The target is the putative adenylyl cyclase CyaB.

Target sequence: MARNVEIKARVDSLAVLEPLAAALSGQEPVSLEQDDTFFTCTHGRLKLRAFADGTGELIFYRRADEAGPKESFYSISPTDAPDTLRETLTLAYGAIGRVKKHRVVFMAGRTRIHLDRVEGLGEFLELEVVLRDGESADAGYEEARTLMSSLGVAPTQLVPGAYLDLLAGTARA

Starting nanobody binder, numbered sequentially along the chain: QLQLVESGGGLVQAGGSMRLSCAASRNLKLYSVGWHRQAPGKQRELVAKIDKGGTNYADSVKGRFTISRDNTKNTVYLQMNSLKVEDTAVYYCAAESLRTPLTYWGQGTQVTVSS

Predicted starting complex, target first:
Amino acid sequence: MARNVEIKARVDSLAVLEPLAAALSGQEPVSLEQDDTFFTCTHGRLKLRAFADGTGELIFYRRADEAGPKESFYSISPTDAPDTLRETLTLAYGAIGRVKKHRVVFMAGRTRIHLDRVEGLGEFLELEVVLRDGESADAGYEEARTLMSSLGVAPTQLVPGAYLDLLAGTARA
Amino acid sequence: QLQLVESGGGLVQAGGSMRLSCAASRNLKLYSVGWHRQAPGKQRELVAKIDKGGTNYADSVKGRFTISRDNTKNTVYLQMNSLKVEDTAVYYCAAESLRTPLTYWGQGTQVTVSS
Repeated sequence: MARNVEIKARVDSLAVLEPLAAALSGQEPVSLEQDDTFFTCTHGRLKLRAFADGTGELIFYRRADEAGPKESFYSISPTDAPDTLRETLTLAYGAIGRVKKHRVVFMAGRTRIHLDRVEGLGEFLELEVVLRDGESADAGYEEARTLMSSLGVAPTQLVPGAYLDLLAGTARA
Repeated sequence: QLQLVESGGGLVQAGGSMRLSCAASRNLKLYSVGWHRQAPGKQRELVAKIDKGGTNYADSVKGRFTISRDNTKNTVYLQMNSLKVEDTAVYYCAAESLRTPLTYWGQGTQVTVSS
């Protein structure tokens, strides 16, 4: 099972962050449309991510719901048939939500900098520091904090949970 | 599922040249593609990497090796010049998806540099 250290932050403007992320990366970014369906799962979170090109990924992950940098364990299974897989999993387990976003990915070494525009929620930054096998998460925490500082992200901007959870919170409000 | 097949390895004299090819089963546009090598008893190490933003090389091969990509053939090449005995290793092609933290590996091709 793979591991990363990740953060999620609310931001006022992705346009302010984009040149900072580009300077940290030194590589051309990649733009993605992501359509995530979440299913009932007793051992963590299970989502099916559909991409604009008709492919997708079934993703299991488990992480703490705290706001700071945190370790995430994940497993990813690619699929060429996301629409029928979504239908099958919806019938088997029930769909509990759907999150659609535009994501721009900047690669800074082993860290993925995600600039997200999320339907119904607004603009977010995610960092994912991809850990080597057997590596302690401590170096990942320090790398995440350093990048937060370089991007001008204050600890008060950090949010816990998945976008799915944030969408449920806005529906209550 | 992305599949990678390496070719072009073999025996070469020190000072010689060799070109490795990595043929992919799909377009590599959204991948960072690299060559890694593993000498006997050593850890696998990155040799060269190419993606949309450019190329990167290990210090030990800079100036001698060149990575290139032909997207119309879904193929990545490693041109190796001025080969040294310490370049002897199994060379692996690896493609890291830019949209997902998944890496696909080829089966490897042996390069042997004789003195």

All structures and effects on binding here are computed predictions, not measurements.

How do Lys52Gly, Leu98Ile and Pro101Phe affect the starting binder's affinity for the target?

Prediction: Affinity decreases. Originally, Lys52 in the binder's CDR2 loop rests against target Glu28. In CDR3, Leu98 touches target Val30, and Pro101 sits among target Tyr74, Ile76 and Arg112. The variant cannot be placed reliably, so contacts cannot explain the loss. The starting binder remains the reference, the best design so far and the basis for the next variant.

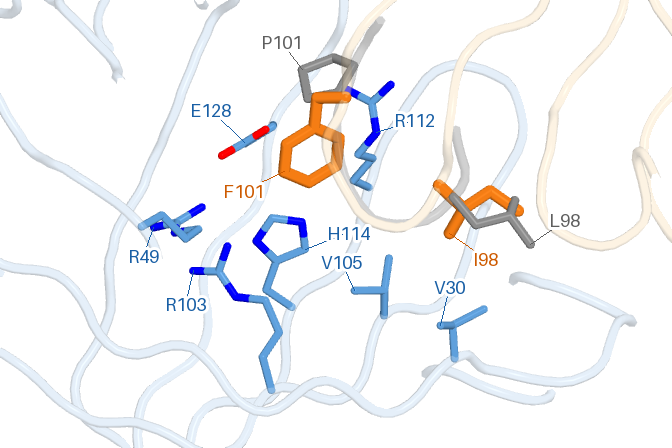
Pro101Phe and Leu98Ile, with old side chains gray, new ones orange and target residues, including Val30, Val105 and Arg112, blue. In every panel, a dashed line is a polar contact in that particular model; a bond that most other predictions lack is treated as absent in the text.

Does binding rise after Pro101Leu alone?

Prediction: No, it falls. No dependable binding geometry emerges. Proline's compact ring may suit the space by target Tyr74 and Ile76, or hold CDR3 in a shape that leucine does not.

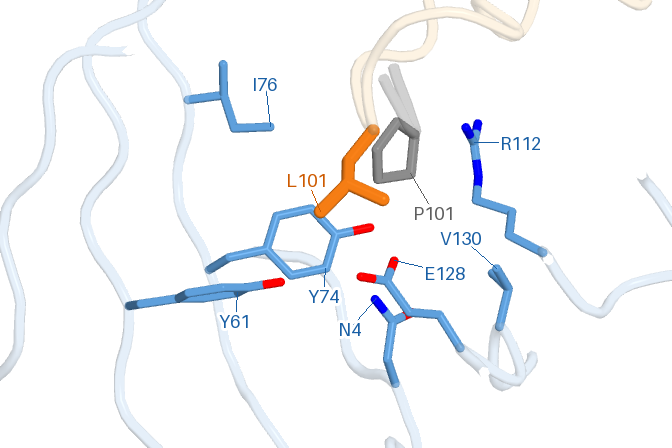
Pro101Leu with target Tyr74, Ile76 and Arg112.

Is the variant with Asp51Leu, Gly53Ser and Thr100Ser a tighter or a looser binder than the reference?

Prediction: Much tighter. Binder position 51 trades a hydrogen bond to target Gln27 for packing against it, while Ser53 finds no lasting partner. Ser100 keeps threonine's hydrogen bond to target Glu57, gives up packing against Glu57 and Ile76, and adds a backbone hydrogen bond to target Arg112. Removing a negative charge near target Glu28 may help, but no single mutation can be credited. This variant becomes the reference.

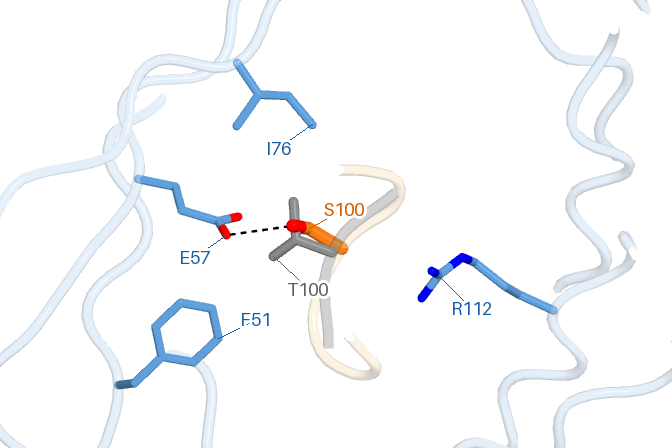
Thr100Ser with target Glu57, Ile76 and Arg112.

What does Pro101Phe do to affinity?

Prediction: Affinity decreases. Phenylalanine keeps proline's partners and also reaches target Asn4, Glu128 and Val130. Meanwhile, binder Leu51 loses target Gln27, and Lys52 shifts its hydrogen bonding from target Pro29 to Gly26. The larger ring may nudge the binder out of position despite its added contacts.

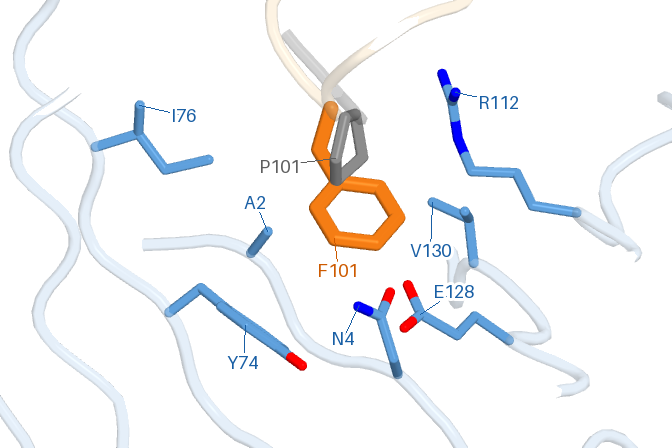
Pro101Phe with target Asn4, Tyr74, Glu128 and Val130.

Does binding rise after Leu51His, Pro101Trp and Leu102Glu?

Prediction: No, it falls sharply. In the reference, Leu51 leans on target Gln27, and Leu102 on target Ile76 and Pro78. The variant has no reliable placement. A charge facing that nonpolar patch and a bulky ring replacing Pro101 are both plausible causes.

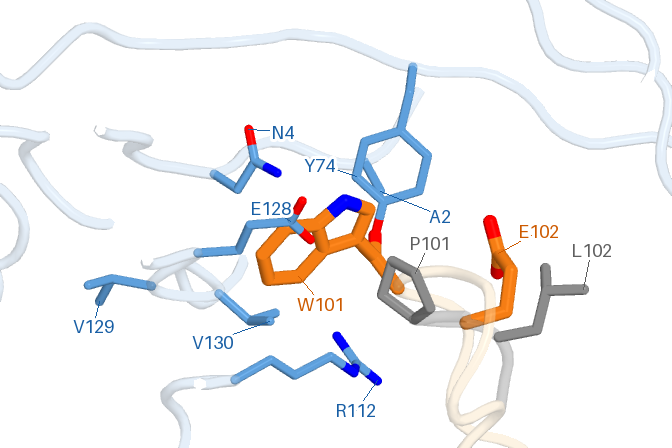
Pro101Trp and Leu102Glu with target Tyr74, Arg112 and Val130.

Is the variant with Leu51Ser, Lys52His and Pro101Val tighter or looser than the reference?

Prediction: Looser. Ser51 loses the contact with target Gln27, and Val101 retains target Tyr74 but not Ile76 or Arg112. His52 hydrogen-bonds to the target backbone at Glu28 instead of Pro29 and touches target Val30, which apparently does not make up for the thinner packing.

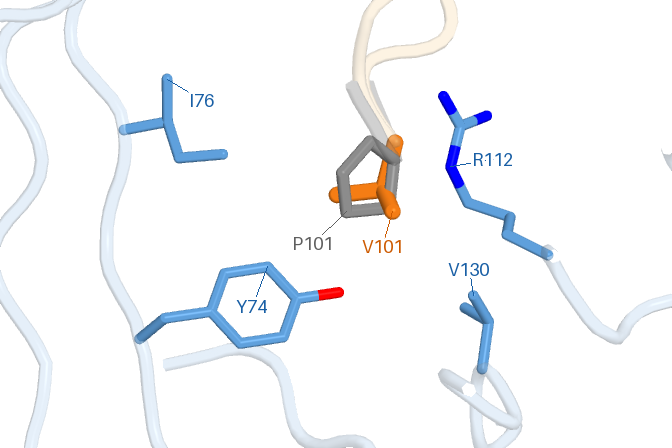
Pro101Val with target Tyr74, Ile76 and Arg112.

How do Lys49Glu, Lys52His and Arg99His affect affinity?

Prediction: Affinity decreases greatly. In the reference, Arg99 lies along target Leu32 and Phe51, forms a salt bridge with target Asp53 and hydrogen-bonds to target Thr55. Lys49 only grazes target Gln27. The new contacts are uncertain, but shedding positive charge may be costly opposite a surface with several acidic residues.

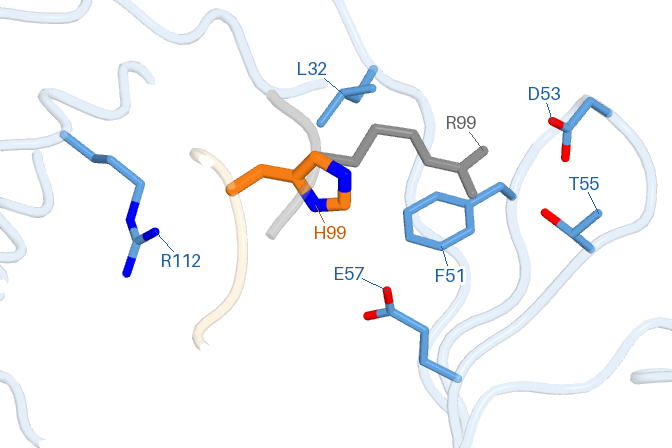
Arg99His with target Leu32, Phe51, Asp53 and Thr55.

Does binding rise after Ser97Trp and Leu102Phe?

Prediction: No, it falls steeply. The reference uses Ser97 for a backbone hydrogen bond to target Arg112 and Leu102 to cover target Ile76 and Pro78. Two aromatic rings may crowd CDR3, though the modelled complex is too uncertain to show this.

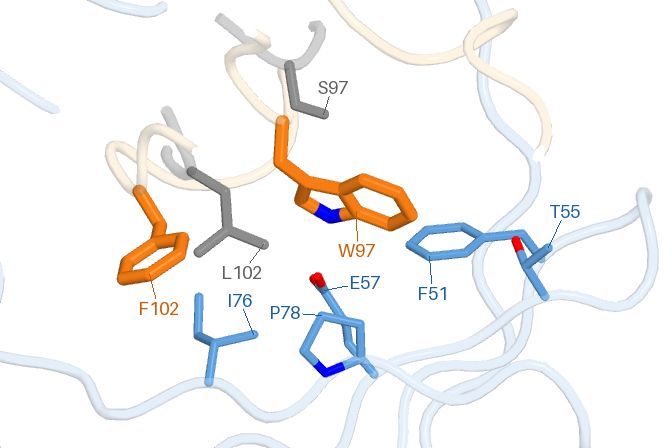
Ser97Trp and Leu102Phe with target Phe51, Ile76 and Pro78.

Is the Lys52Asn variant tighter or looser?

Prediction: Neither; affinity roughly matches the reference. Lysine touches target Glu28 and hydrogen-bonds to the backbone of target Pro29, whereas the shorter asparagine only brushes them. The salt bridge from binder Arg26 to target Asp80 also disappears, so these contacts seem dispensable here. The reference keeps Lys52.

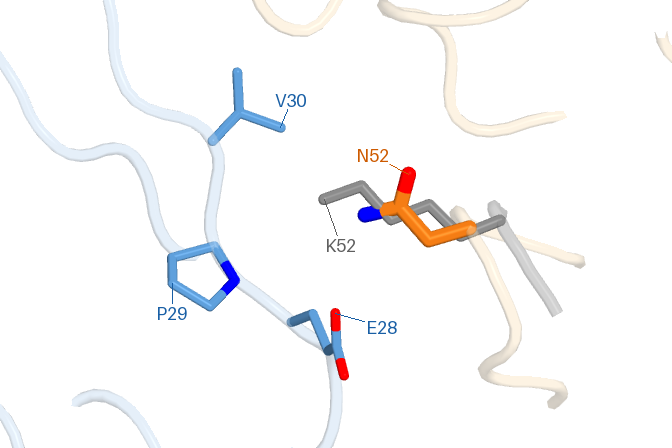
Lys52Asn with target Glu28, Pro29 and Val30.

What is the effect of Leu30Phe, Lys52Gly and Pro101Phe on affinity?

Prediction: Affinity decreases. In CDR1, Phe30 settles against target Val30 and Leu32, where leucine only skims Val30. However, Gly52 makes no stable contact, Phe101 reaches target Asn4 and Glu128 but leaves Ile76, and binder Leu98 loses its backbone hydrogen bond to target Arg112. Pro101Phe, unfavorable alone, probably contributes.

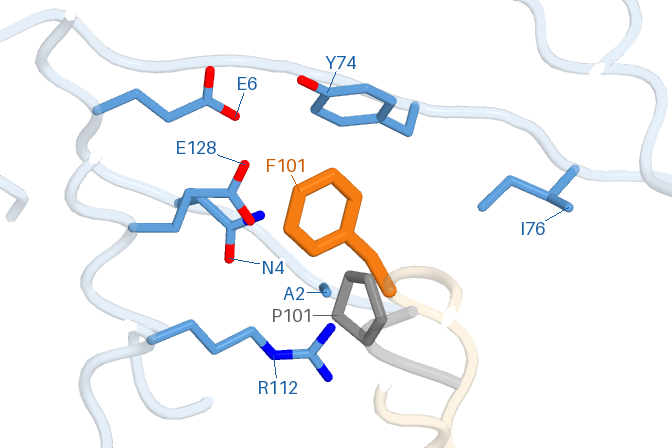
Pro101Phe with target Asn4, Tyr74, Arg112 and Glu128.

Does binding rise after Gly54Thr and Leu98Val?

Prediction: Yes, it rises. Where glycine has no lasting partner, Thr54 nestles against target Gln27 and makes backbone and side-chain hydrogen bonds to target Glu28. Val98 exchanges target Met107 for Val105, keeping target Val30 and the backbone bond to Arg112. Binder Ser53 also gains a backbone bond to target Glu28, and binder Glu96 meets target Met107. A firmer polar grip by CDR2 may explain the gain, though the mutations are not tested separately. Both enter the reference.

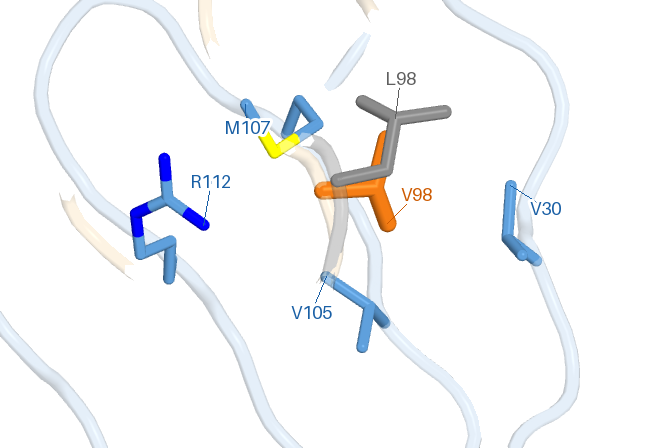
Leu98Val with target Val30, Val105, Met107 and Arg112.

Is the variant with Ser32Leu, Lys52Leu and Pro101Phe tighter or looser?

Prediction: Neither; affinity is about that of the reference. Binder position 32 swaps a hydrogen bond to target Gln27 for contact with target Met107, and Leu52 keeps target Glu28 but loses the bond to Pro29. Phe101 reaches target Ala2 and leaves Ile76, while binder Ser100 loses its bonds to target Glu57 and Arg112. Gains and losses may cancel, and the reference is unchanged.

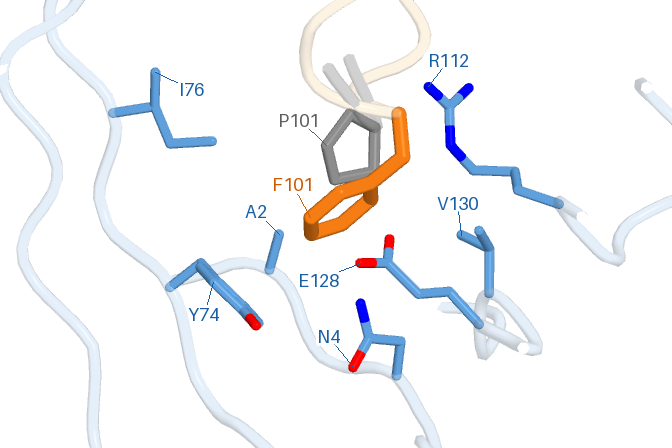
Pro101Phe with target Ala2, Tyr74, Arg112 and Val130.

How do Ser53Arg and Val98Phe affect affinity?

Prediction: Affinity decreases. Arg53 replaces serine's hydrogen bonds to target Glu28 with a salt bridge, Phe98 adds target Met107 to valine's partners, and binder Lys49 leaves target Gln27. These contacts do not clearly explain the drop; the larger side chains may fit less comfortably.

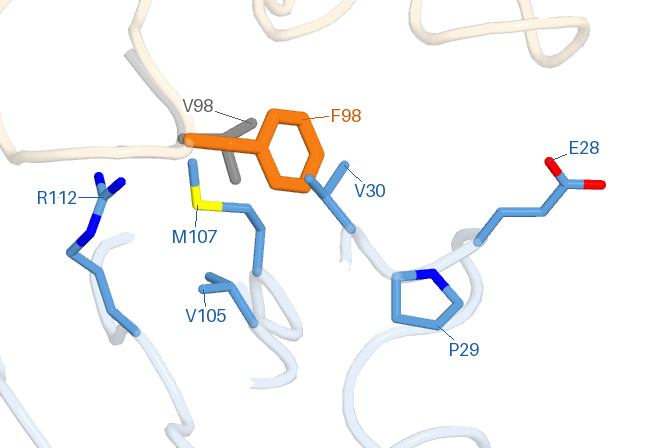
Val98Phe with target Val30, Val105 and Met107.

Does binding rise after Arg99Leu?

Prediction: No, it falls. Leucine preserves the packing against target Leu32 and Phe51 but cannot form the salt bridge to target Asp53 or the hydrogen bond to Thr55. A purely nonpolar side chain appears poorly matched to this partly polar site.

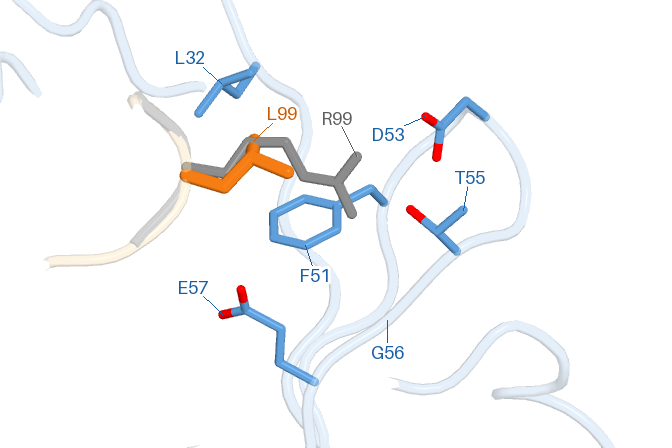
Arg99Leu with target Leu32, Phe51, Asp53 and Thr55.

Is the Ser100Ala variant tighter or looser?

Prediction: Neither; affinity stays near the reference. Removing the hydroxyl ends the hydrogen bond to target Glu57, while the backbone bond to target Arg112 survives. The hydroxyl therefore seems to add little. Ser100 stays.

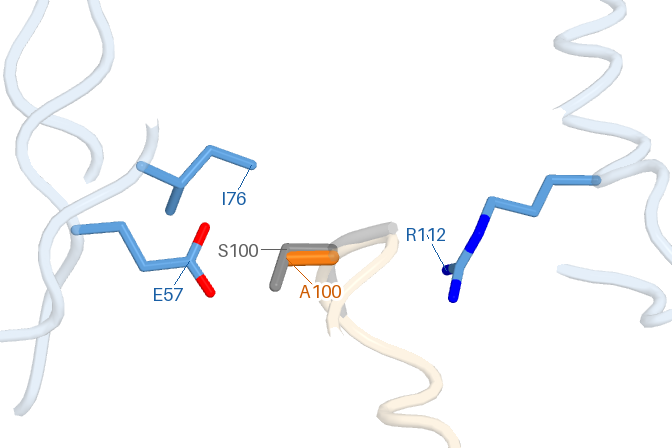
Ser100Ala with target Glu57, Ile76 and Arg112.

What do Leu30Thr and Arg99Ser do to affinity?

Prediction: They have no discernible effect. Of arginine's partners, Ser99 keeps only target Phe51, but Thr30 now sits against target Val30 and Leu32. That packing may compensate, or a small polar residue at 99 may be better tolerated than leucine. Either way, the salt bridge to target Asp53 appears not to be essential. Neither mutation is carried forward.

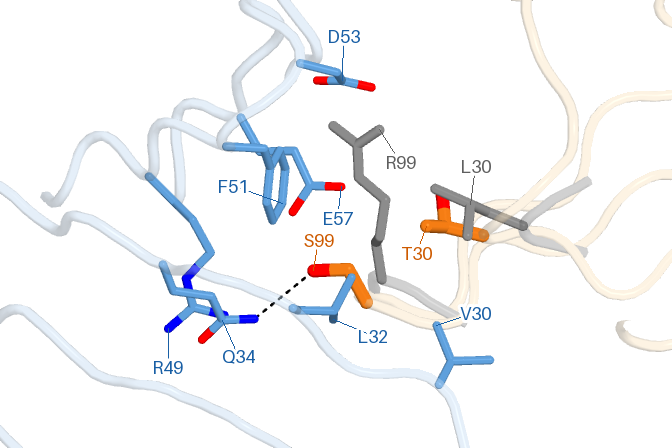
Arg99Ser and Leu30Thr with target Val30, Leu32, Phe51 and Asp53.

Does binding rise after Ser32Leu alone?

Prediction: Yes, it rises. Binder Leu32 lies against target Met107, a nonpolar pairing that plausibly drives the gain. Serine's hydrogen bond to target Gln27 is lost, as is binder Lys49's contact there, but binder Asn56 now bonds to that glutamine. This suggests that Lys52Leu and Pro101Phe together mask the benefit in the earlier combination. Ser32Leu joins the reference.

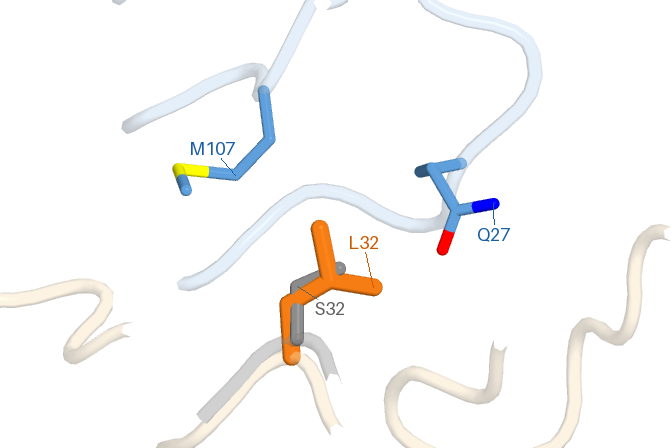
Ser32Leu with target Gln27 and Met107.

Which design ranks highest overall?

The binder carrying Ser32Leu, Asp51Leu, Gly53Ser, Gly54Thr, Leu98Val and Thr100Ser is predicted to bind far better than the start, with a confidently modelled interface.

Its sequence: QLQLVESGGGLVQAGGSMRLSCAASRNLKLYLVGWHRQAPGKQRELVAKILKSTTNYADSVKGRFTISRDNTKNTVYLQMNSLKVEDTAVYYCAAESVRSPLTYWGQGTQVTVSS

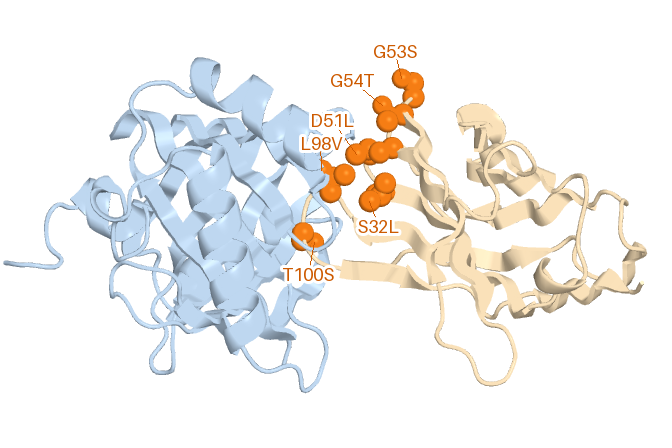
The whole final complex, with the target pale blue, the binder pale orange and side chains that differ from the start as orange spheres.

What does this target want from a binder?

The predictions favor a CDR3 built around target Arg112, with a salt bridge from binder Glu96 and backbone hydrogen bonds from positions 97, 98 and 100. Compact side chains suit this stretch: serine at 97, valine at 98, serine or alanine at 100, and proline at 101 against target Tyr74 and Ile76. Binder Leu102 covers target Ile76 and Pro78, while Arg99 offers both packing and polar contacts around target Phe51 and Asp53.

Elsewhere, they favor binder leucines at 32, facing target Met107, and at 51, facing target Gln27 and Val30, along with small hydroxyl-bearing residues at 53 and 54 that bond to target Glu28. Binder position 52 tolerates lysine or asparagine.

They disfavor replacing binder Pro101, even when a larger residue touches more of the target, and putting leucine at 99. Aromatic rings at 97, 98 or 102 and glutamate at 49 or 102 also look risky, although each appears only alongside other mutations.